Researcher: The target is frataxin from Hexamita inflata, and the binder is a nanobody. Both chains are numbered sequentially from their first residue.
Target sequence: MNSHVCKCEPFTAIADKCLEEVTKYIDKKLPDAETKESHGVFAFKTDAGEFVLNRQVPEKQMWLSSPVSGPSHFDYVQNRFYEKNKKIGLSELLEKEIDQILKQ
Starting nanobody: QVQLQESGGGLVQAGGSLRLSCAASGSISRIYEMGWYRQAPGKQRELVAAISKNGITDYANSVKGRFTISRDNAANTVYLQMNSLKPEDTAVYYCNVFLETLDGEFGYYWGQGTQVTVSS

Predicted structure:
């Protein structure tokens, strides 16, 4: 008998994986950027200003403060972080804004 | 240590206006975001409006056109002007602030909440 038990990861684990993925992405795209890491927070400086990504455990959201687009608040849905009002994923928004900054 | 002082809530008839304010004080190096959440009885807390350090705003769809968030960076204060209030706006409104302390630590800080009640 074979059954797949769906194990729902705690939000904190999902959020920390997200922070790790963003850190790796920024290290690749902006290898010289000044970065700061703290528990549940990743910040990096660009020519446009400072980005700060943080997990919000009580809200079950990832929150981004962007010098380009301002505040965004992403829910975890369908295995990704998505901002419903702006209709954009976290990865999509970061890729778009980092690409814009790199073209300057 | 950071303190938030909220004010401006109360009881108002539908169609009326209220202005909320929230001042942050204490060991603050930099404020990245200030905003307002609200929670009605039996519901989850939801975003109302947020404003970044450089003035870029984000609003819940339910309040766009009726509510205006603003901030005074010199006073570390955020305001929410609420116009055309509806009974469904009735909730406890919480100020929140995302900041870096003088010790370099990041944190989100929440106010104690202020009741807004909109009667029909």

Modeller: Every structure and every verdict here comes from computation; "better" and "worse" reflect predicted interface scores, not measured affinities.

Researcher: Step one is Y59M, in CDR2. Does it hurt or help the nanobody's binding to frataxin?

Modeller: Neither, by prediction; it ranks about level, and the starting design stays the current lead. Y59 makes only a marginal contact with the target's N85, and M59 has no steady contact at all. The likely reason is that there is little here to lose: one flexible side chain replaces another at the edge of the interface.

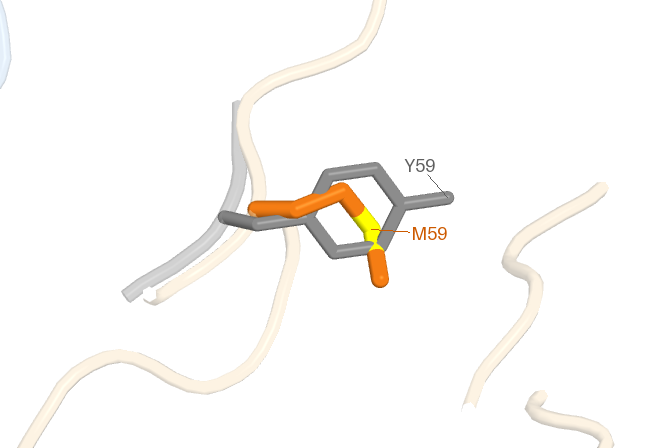
Y59M in close-up, with the old side chain gray and the new one orange; no target residue (these are blue in the close-ups) is near enough to be drawn. Here and below, any dashes link polar atoms that lie close in one sampled model; the discussion ignores those that don't recur across predictions.

Researcher: Next, E33V in CDR1. Is the nanobody improved by it?

Modeller: It appears not; predicted binding hardly changes, so E33 stays. E33 rests against the target's P71 and hydrogen-bonds to its H73. V33 keeps the P71 contact but, having no polar group, loses the hydrogen bond. That bond seems to add little to the prediction, perhaps because the greasy contact with P71 survives.

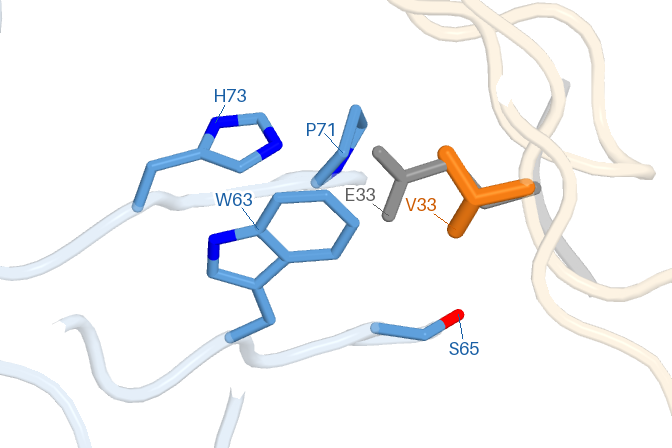
E33V in close-up, with the target's W63, S65, P71 and H73.

Researcher: Assume F98Y is introduced in CDR3. Is binding predicted to drop?

Modeller: Yes, and by a large margin, so F98 stays. F98 sits against the target's V41, V52 and N54. The swap adds just one hydroxyl, yet the model can't settle Y98 into a clear position. A plausible reading is that a polar group is unwelcome beside those two valines, though without a reliable placement that remains tentative.

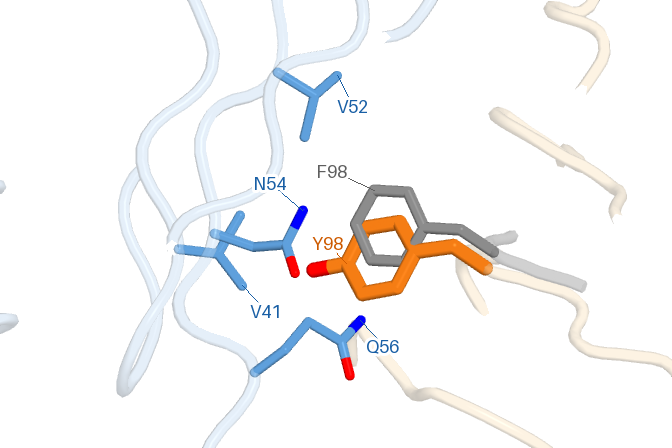
F98Y in close-up, with the target's V41, V52, N54 and Q56.

Researcher: I could leave out Y108N, also in CDR3. Would that mean missing a better binder?

Modeller: Yes, keep it; it is predicted to bind better, and Y108N becomes the current lead. Y108 lies across the target's N54, Q56 and W63. N108 touches only Q56, but adds a hydrogen bond to it. Elsewhere, the nanobody's S52 gains contact with P71 and its F106 with S38. A small polar side chain plausibly suits polar Q56, but the lost contacts with N54 and W63 mean the contact list doesn't fully account for the gain.

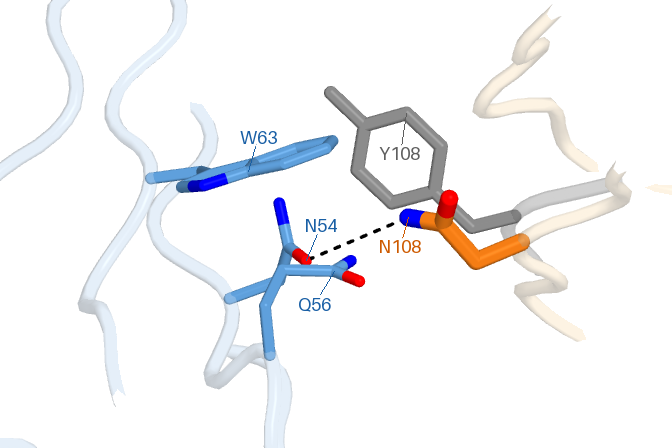
Y108N in close-up, with the target's N54, Q56 and W63.

Researcher: With N108 in place, does I51V in CDR2 hurt or help?

Modeller: Neither, as far as the model can tell, so I51 stays. Either side chain only grazes the target's P71. N108 loses its packing against Q56 in this model, without a visible penalty. Valine is just slightly smaller than isoleucine and equally greasy, so a near-tie is unsurprising at a position that contributes so little contact.

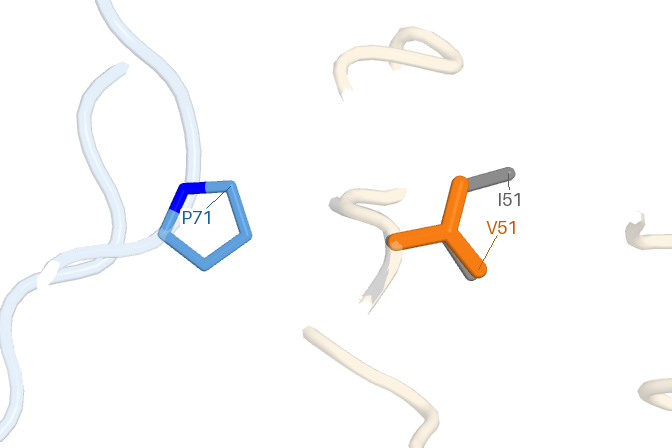
I51V in close-up, with the target's P71.

Researcher: Then D58L, in CDR2. Is the current lead improved by this swap?

Modeller: It appears so; predicted binding gets better, and the current lead now carries Y108N + D58L. D58 touches the target's P71 but sits near E83, another negative charge. L58 also lies against P71, and adds contacts with S72, H73 and K86. The nanobody's L47 loses its contact with H73 in exchange. Removing the like-charge clash and gaining greasy surface would both fit the improvement; this swap alone can't separate them.

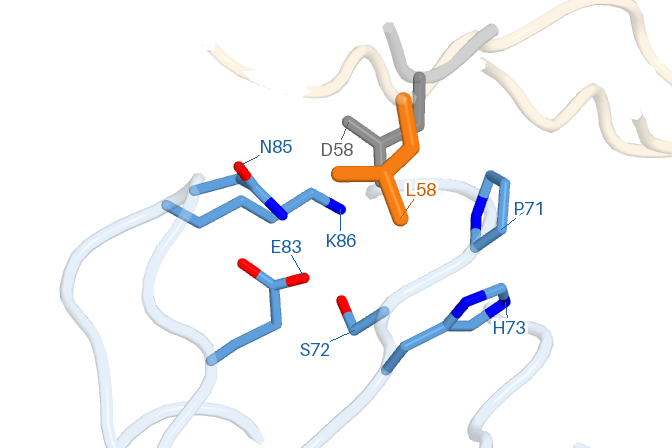
D58L in close-up, with the target's P71, S72, H73, E83, N85 and K86.

Researcher: Assume F106I is introduced in CDR3. Does predicted binding drop?

Modeller: Yes, it is predicted to drop, so F106 stays. F106 covers the target's K36, S38 and V41; I106 keeps K36 and V41 but loses S38. Nearby, N108 gives up its hydrogen bond to Q56, while F98, N108 and W110 pick up new contacts with S65 and W63. Those gains evidently don't compensate in the model, perhaps because isoleucine lacks the broad, flat ring of phenylalanine.

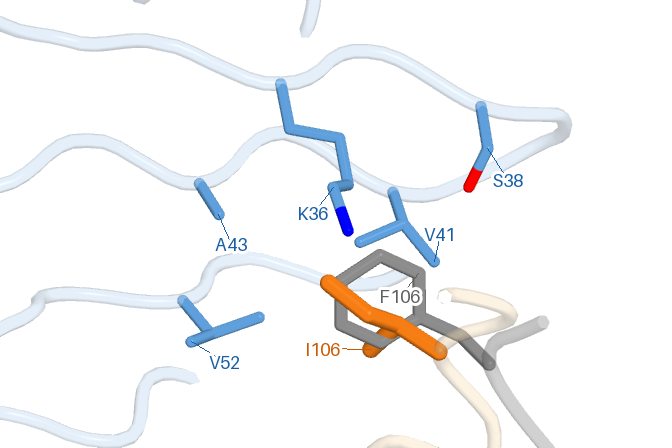
F106I in close-up, with the target's K36, S38, V41, A43 and V52.

Researcher: What about F106L at the same position? If I drop it from the panel, do I miss a better binder?

Modeller: No, drop it; predicted binding declines here too, and F106 is retained. L106 holds on to V41 alone, losing both K36 and S38. W110 gains contact with the target's W63, which doesn't rescue the design. Leucine is greasy enough for V41, but without an aromatic ring it probably covers too little of this patch.

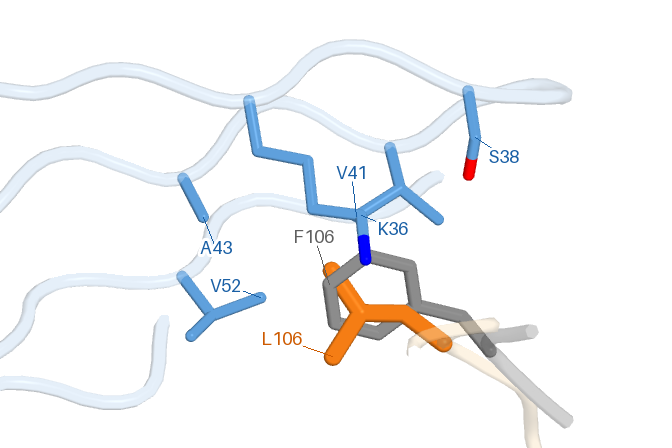
F106L in close-up, with the target's K36, S38, V41, A43 and V52.

Researcher: Now N108Y, which puts the original tyrosine back beside L58. Does it hurt or help?

Modeller: It hurts, according to the prediction, so N108 stays. N108 both packs against the target's Q56 and hydrogen-bonds to it; Y108 only packs against it. The result agrees with the earlier swap in the other direction, so asparagine's advantage over tyrosine holds with either D58 or L58 present. Losing the polar contact with Q56 is the likeliest reason.

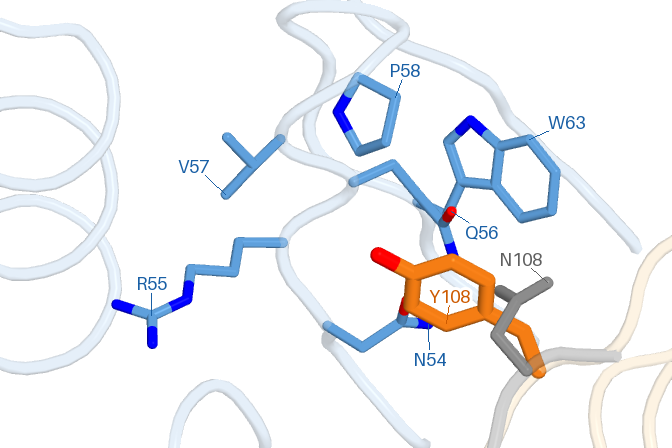
N108Y in close-up, with the target's N54, R55, Q56, V57, P58 and W63.

Researcher: Back to CDR2 with L58W. Is the current lead improved by a larger greasy side chain?

Modeller: It appears not; predicted binding worsens sharply, and L58 stays. W58 still touches the target's P71, reaches N85 and hydrogen-bonds to E83, but it gives up S72, H73 and K86. L47 regains its contact with H73, to no benefit. Tryptophan is probably too bulky to sit where leucine does, and one new hydrogen bond doesn't make up for that.

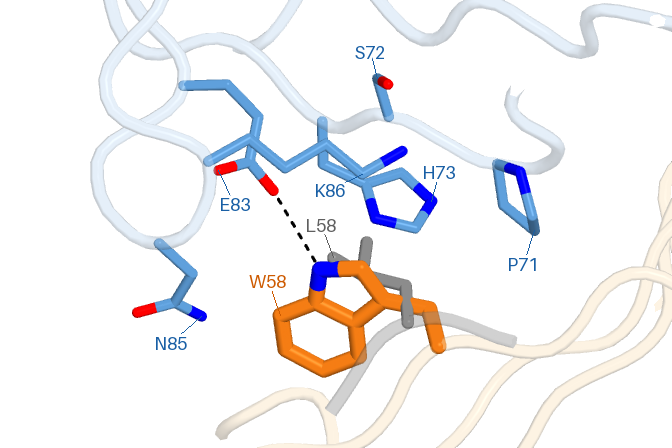
L58W in close-up, with the target's P71, S72, H73, E83, N85 and K86.

Researcher: Assume N108H is introduced. Is binding predicted to drop?

Modeller: No, it is predicted to stay about level, so the current lead keeps N108. H108 hydrogen-bonds to the target's N54 as well as Q56, and packs against both Q56 and W63. That is a longer list of contacts than N108 has, yet it brings no predicted gain. Histidine is polar like asparagine, which may be why it holds its own where tyrosine doesn't.

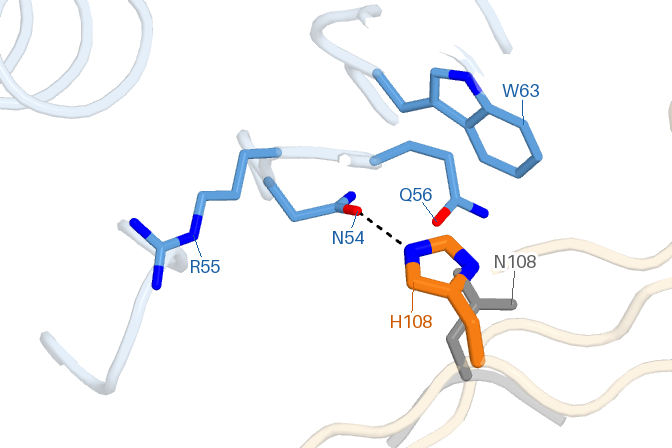
N108H in close-up, with the target's N54, R55, Q56 and W63.

Researcher: I'm inclined to skip F106R. Would I be missing a better binder?

Modeller: No, skip it; it is predicted to bind worse, and F106 remains. R106 hydrogen-bonds to S38 and to the backbone of K36 on the target, but loses V41. It also brings its positive charge close to that of K36. Like charges repel, and that, together with the lost greasy contact, plausibly outweighs the new hydrogen bonds.

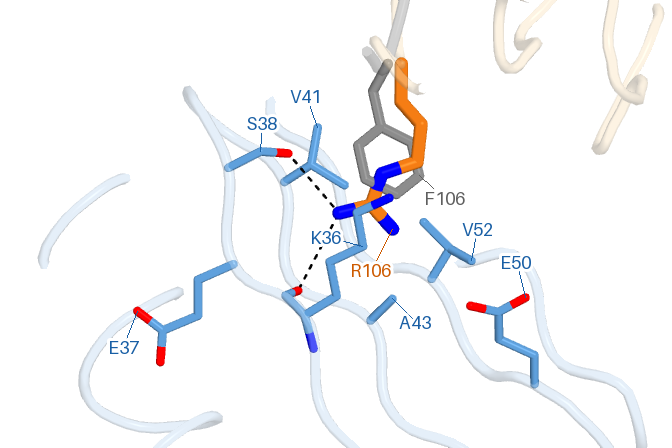
F106R in close-up, with the target's K36, E37, S38, V41, A43, E50 and V52.

Researcher: Does G104R, a little earlier in CDR3, hurt or help?

Modeller: Neither; the prediction is about level, and G104 stays. G104 touches the target through its own backbone, which hydrogen-bonds to K36. With R104 that bond is gone and only a faint contact with K36 remains. The contacts alone would suggest a loss, so they don't explain the tie; perhaps this bond simply counts for little in the prediction.

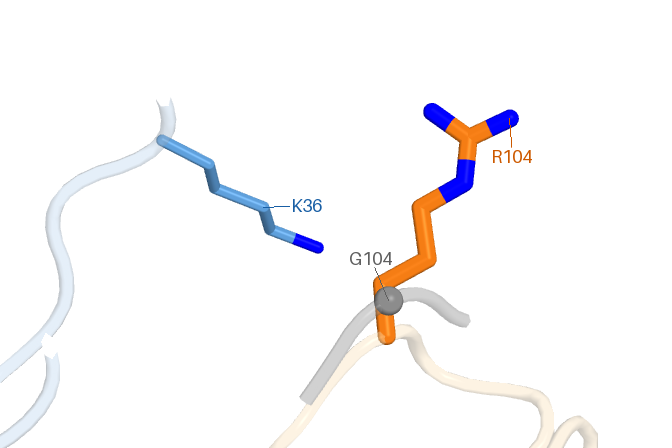
G104R in close-up, with the target's K36.

Researcher: E83 is negative, so consider L58R. Is the current lead improved by it?

Modeller: It appears not; predicted binding falls a long way, and L58 stays. R58 does form a salt bridge with the target's E83, and it packs against H73 and hydrogen-bonds to it. But it loses P71, S72 and K86, and the nanobody's Y37 loses its hydrogen bond to H73. New contacts from Y32 to S65 and from L47 to H73 don't offset this. The greasy contact with P71 seems to be worth more here than a matched charge.

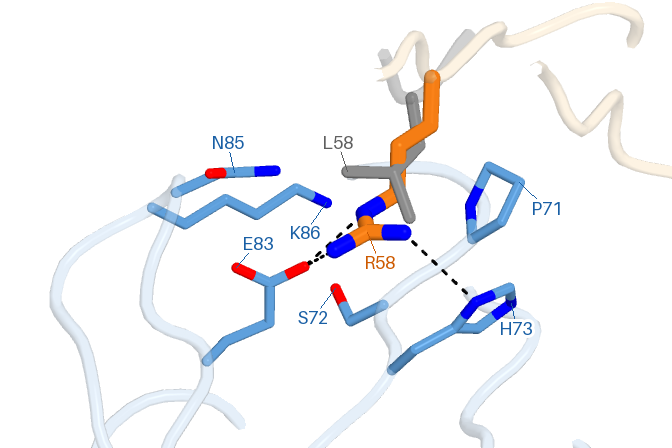
L58R in close-up, with the target's P71, S72, H73, E83, N85 and K86.

Researcher: Assume E100Y is introduced in CDR3. Does predicted binding drop?

Modeller: No, it is predicted to stay about level; E100 is kept. E100 forms a salt bridge with the target's K36, while Y100 lies against the same lysine without a charge pair. The nanobody's R30 also ends up close to K36, like charge near like charge. Packing by the aromatic ring may make up for the lost salt bridge.

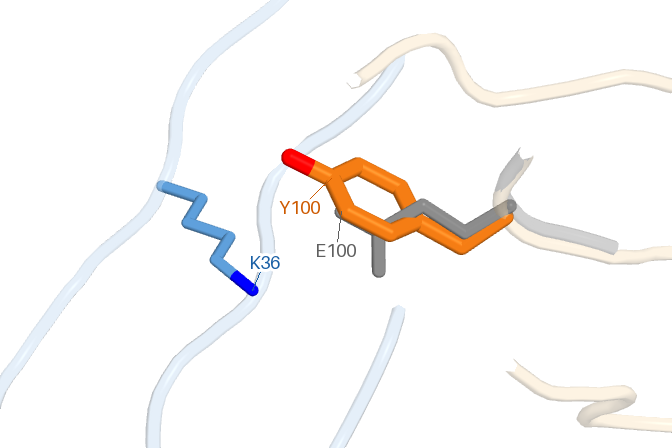
E100Y in close-up, with the target's K36.

Researcher: Should A50W, in CDR2, come off the panel, or would that lose a better binder?

Modeller: Take it off; predicted binding declines, and A50 stays. A50 touches only the target's P71, whereas W50 reaches W63, P71 and H73. Around it, though, E33 trades its hydrogen bond with H73 for one with S65, F106 loses S38, and N108 loses its hydrogen bond to Q56. The likely reason is size: a large ring gains contacts of its own while disturbing its neighbours'.

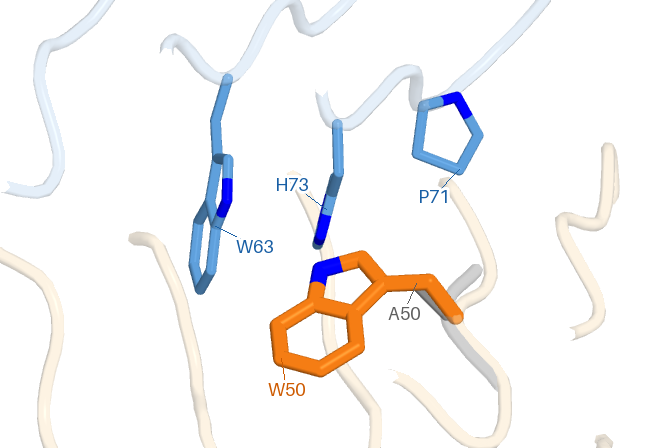
A50W in close-up, with the target's W63, P71 and H73.

Researcher: Does L58I, a swap between side chains of equal size, hurt or help?

Modeller: It hurts, by prediction, so L58 stays. I58 keeps the target's P71 but loses S72, H73 and K86. The two side chains are equally greasy, so the difference probably lies in shape: isoleucine branches closer to the backbone and may not spread over the same surface.

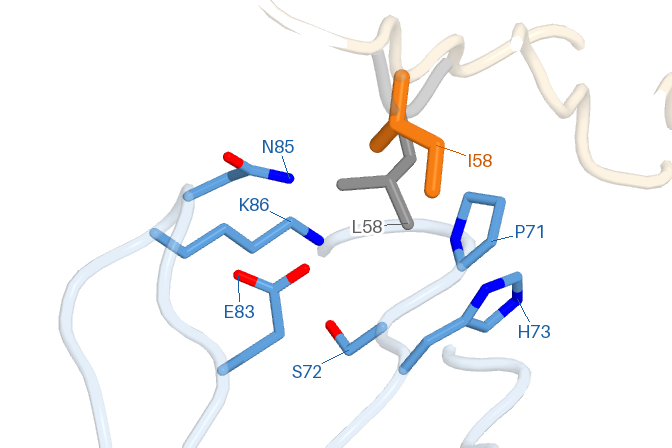
L58I in close-up, with the target's P71, S72, H73, E83, N85 and K86.

Researcher: And G104S? Is the current lead improved by that one?

Modeller: It appears not; nothing much changes in the prediction, and G104 stays. S104 preserves the backbone hydrogen bond to the target's K36, and W110 gains contact with W63. Serine's small side chain adds no contact of its own, which fits a level result.

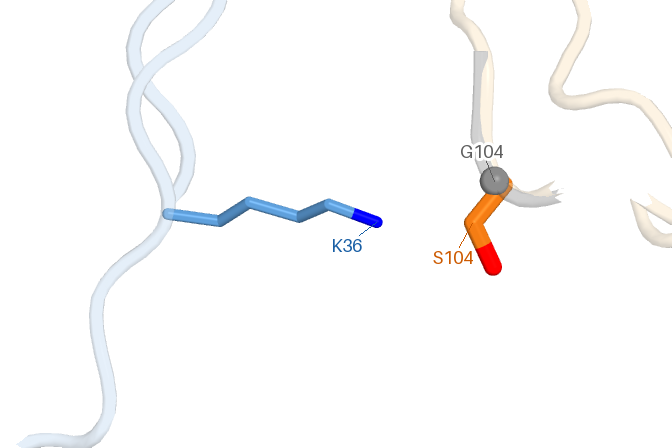
G104S in close-up, with the target's K36.

Researcher: Assume L58V is introduced. Is binding predicted to drop?

Modeller: Yes, it is predicted to drop, and L58 stays. V58, like I58, touches only the target's P71, losing S72, H73 and K86. L47 recovers its contact with H73, but that isn't enough. Valine is shorter than leucine and probably can't cover the same area.

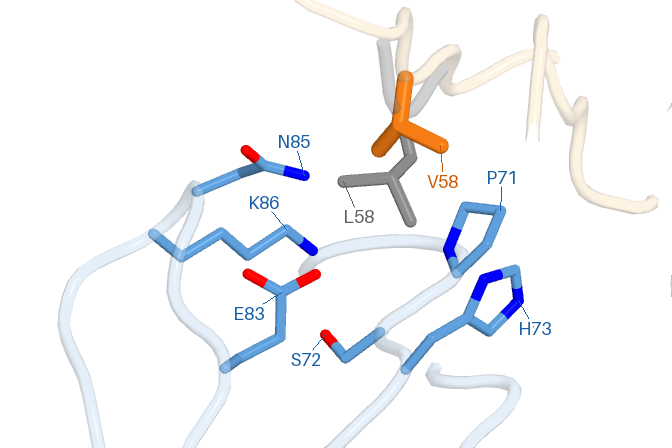
L58V in close-up, with the target's P71, S72, H73, E83, N85 and K86.

Researcher: Where does that leave the overall best?

Modeller: It is the starting nanobody with Y108N + D58L, predicted to be far better than the start, though the model is only moderately confident in the interface.
Final nanobody: QVQLQESGGGLVQAGGSLRLSCAASGSISRIYEMGWYRQAPGKQRELVAAISKNGITLYANSVKGRFTISRDNAANTVYLQMNSLKPEDTAVYYCNVFLETLDGEFGNYWGQGTQVTVSS

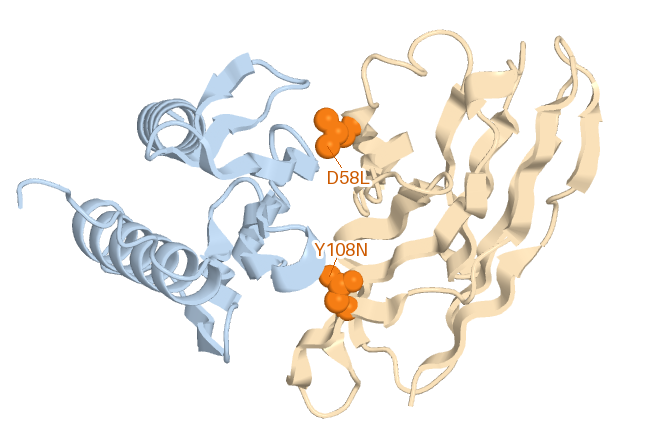
The whole final complex, with frataxin pale blue, the nanobody pale orange, and the side chains of Y108N and D58L as orange spheres.

Researcher: So what does this target want from a binder?

Modeller: The predictions favor a greasy side chain of the right shape at position 58, facing P71, S72, H73 and K86. Leucine does best there; isoleucine and valine cover less, while tryptophan and arginine fare much worse, even with new polar contacts to E83. Position 106 wants phenylalanine over K36, S38 and V41, since isoleucine, leucine and arginine all lose ground. Position 98 also favors phenylalanine, against V41, V52 and N54; even tyrosine is a large step down, though that is a single test.

At position 108, facing Q56, a polar side chain is preferred: asparagine and histidine rank about level, and tyrosine trails asparagine in both backgrounds. Position 50, against P71, favors small alanine over bulky tryptophan.

Other positions look more tolerant. The swaps tried at 33, 51, 59, 100 and 104 barely move the prediction, even where a hydrogen bond or salt bridge disappears. The modelled salt bridges from R30 to E50 and from R45 to E59 are never tested by a swap, so their worth stays open. What to avoid is bulk at 50 or 58, positive charge near K36 at 106, and trading well-fitted greasy contact for a lone polar one at 58. A longer contact list is no guarantee of a better prediction.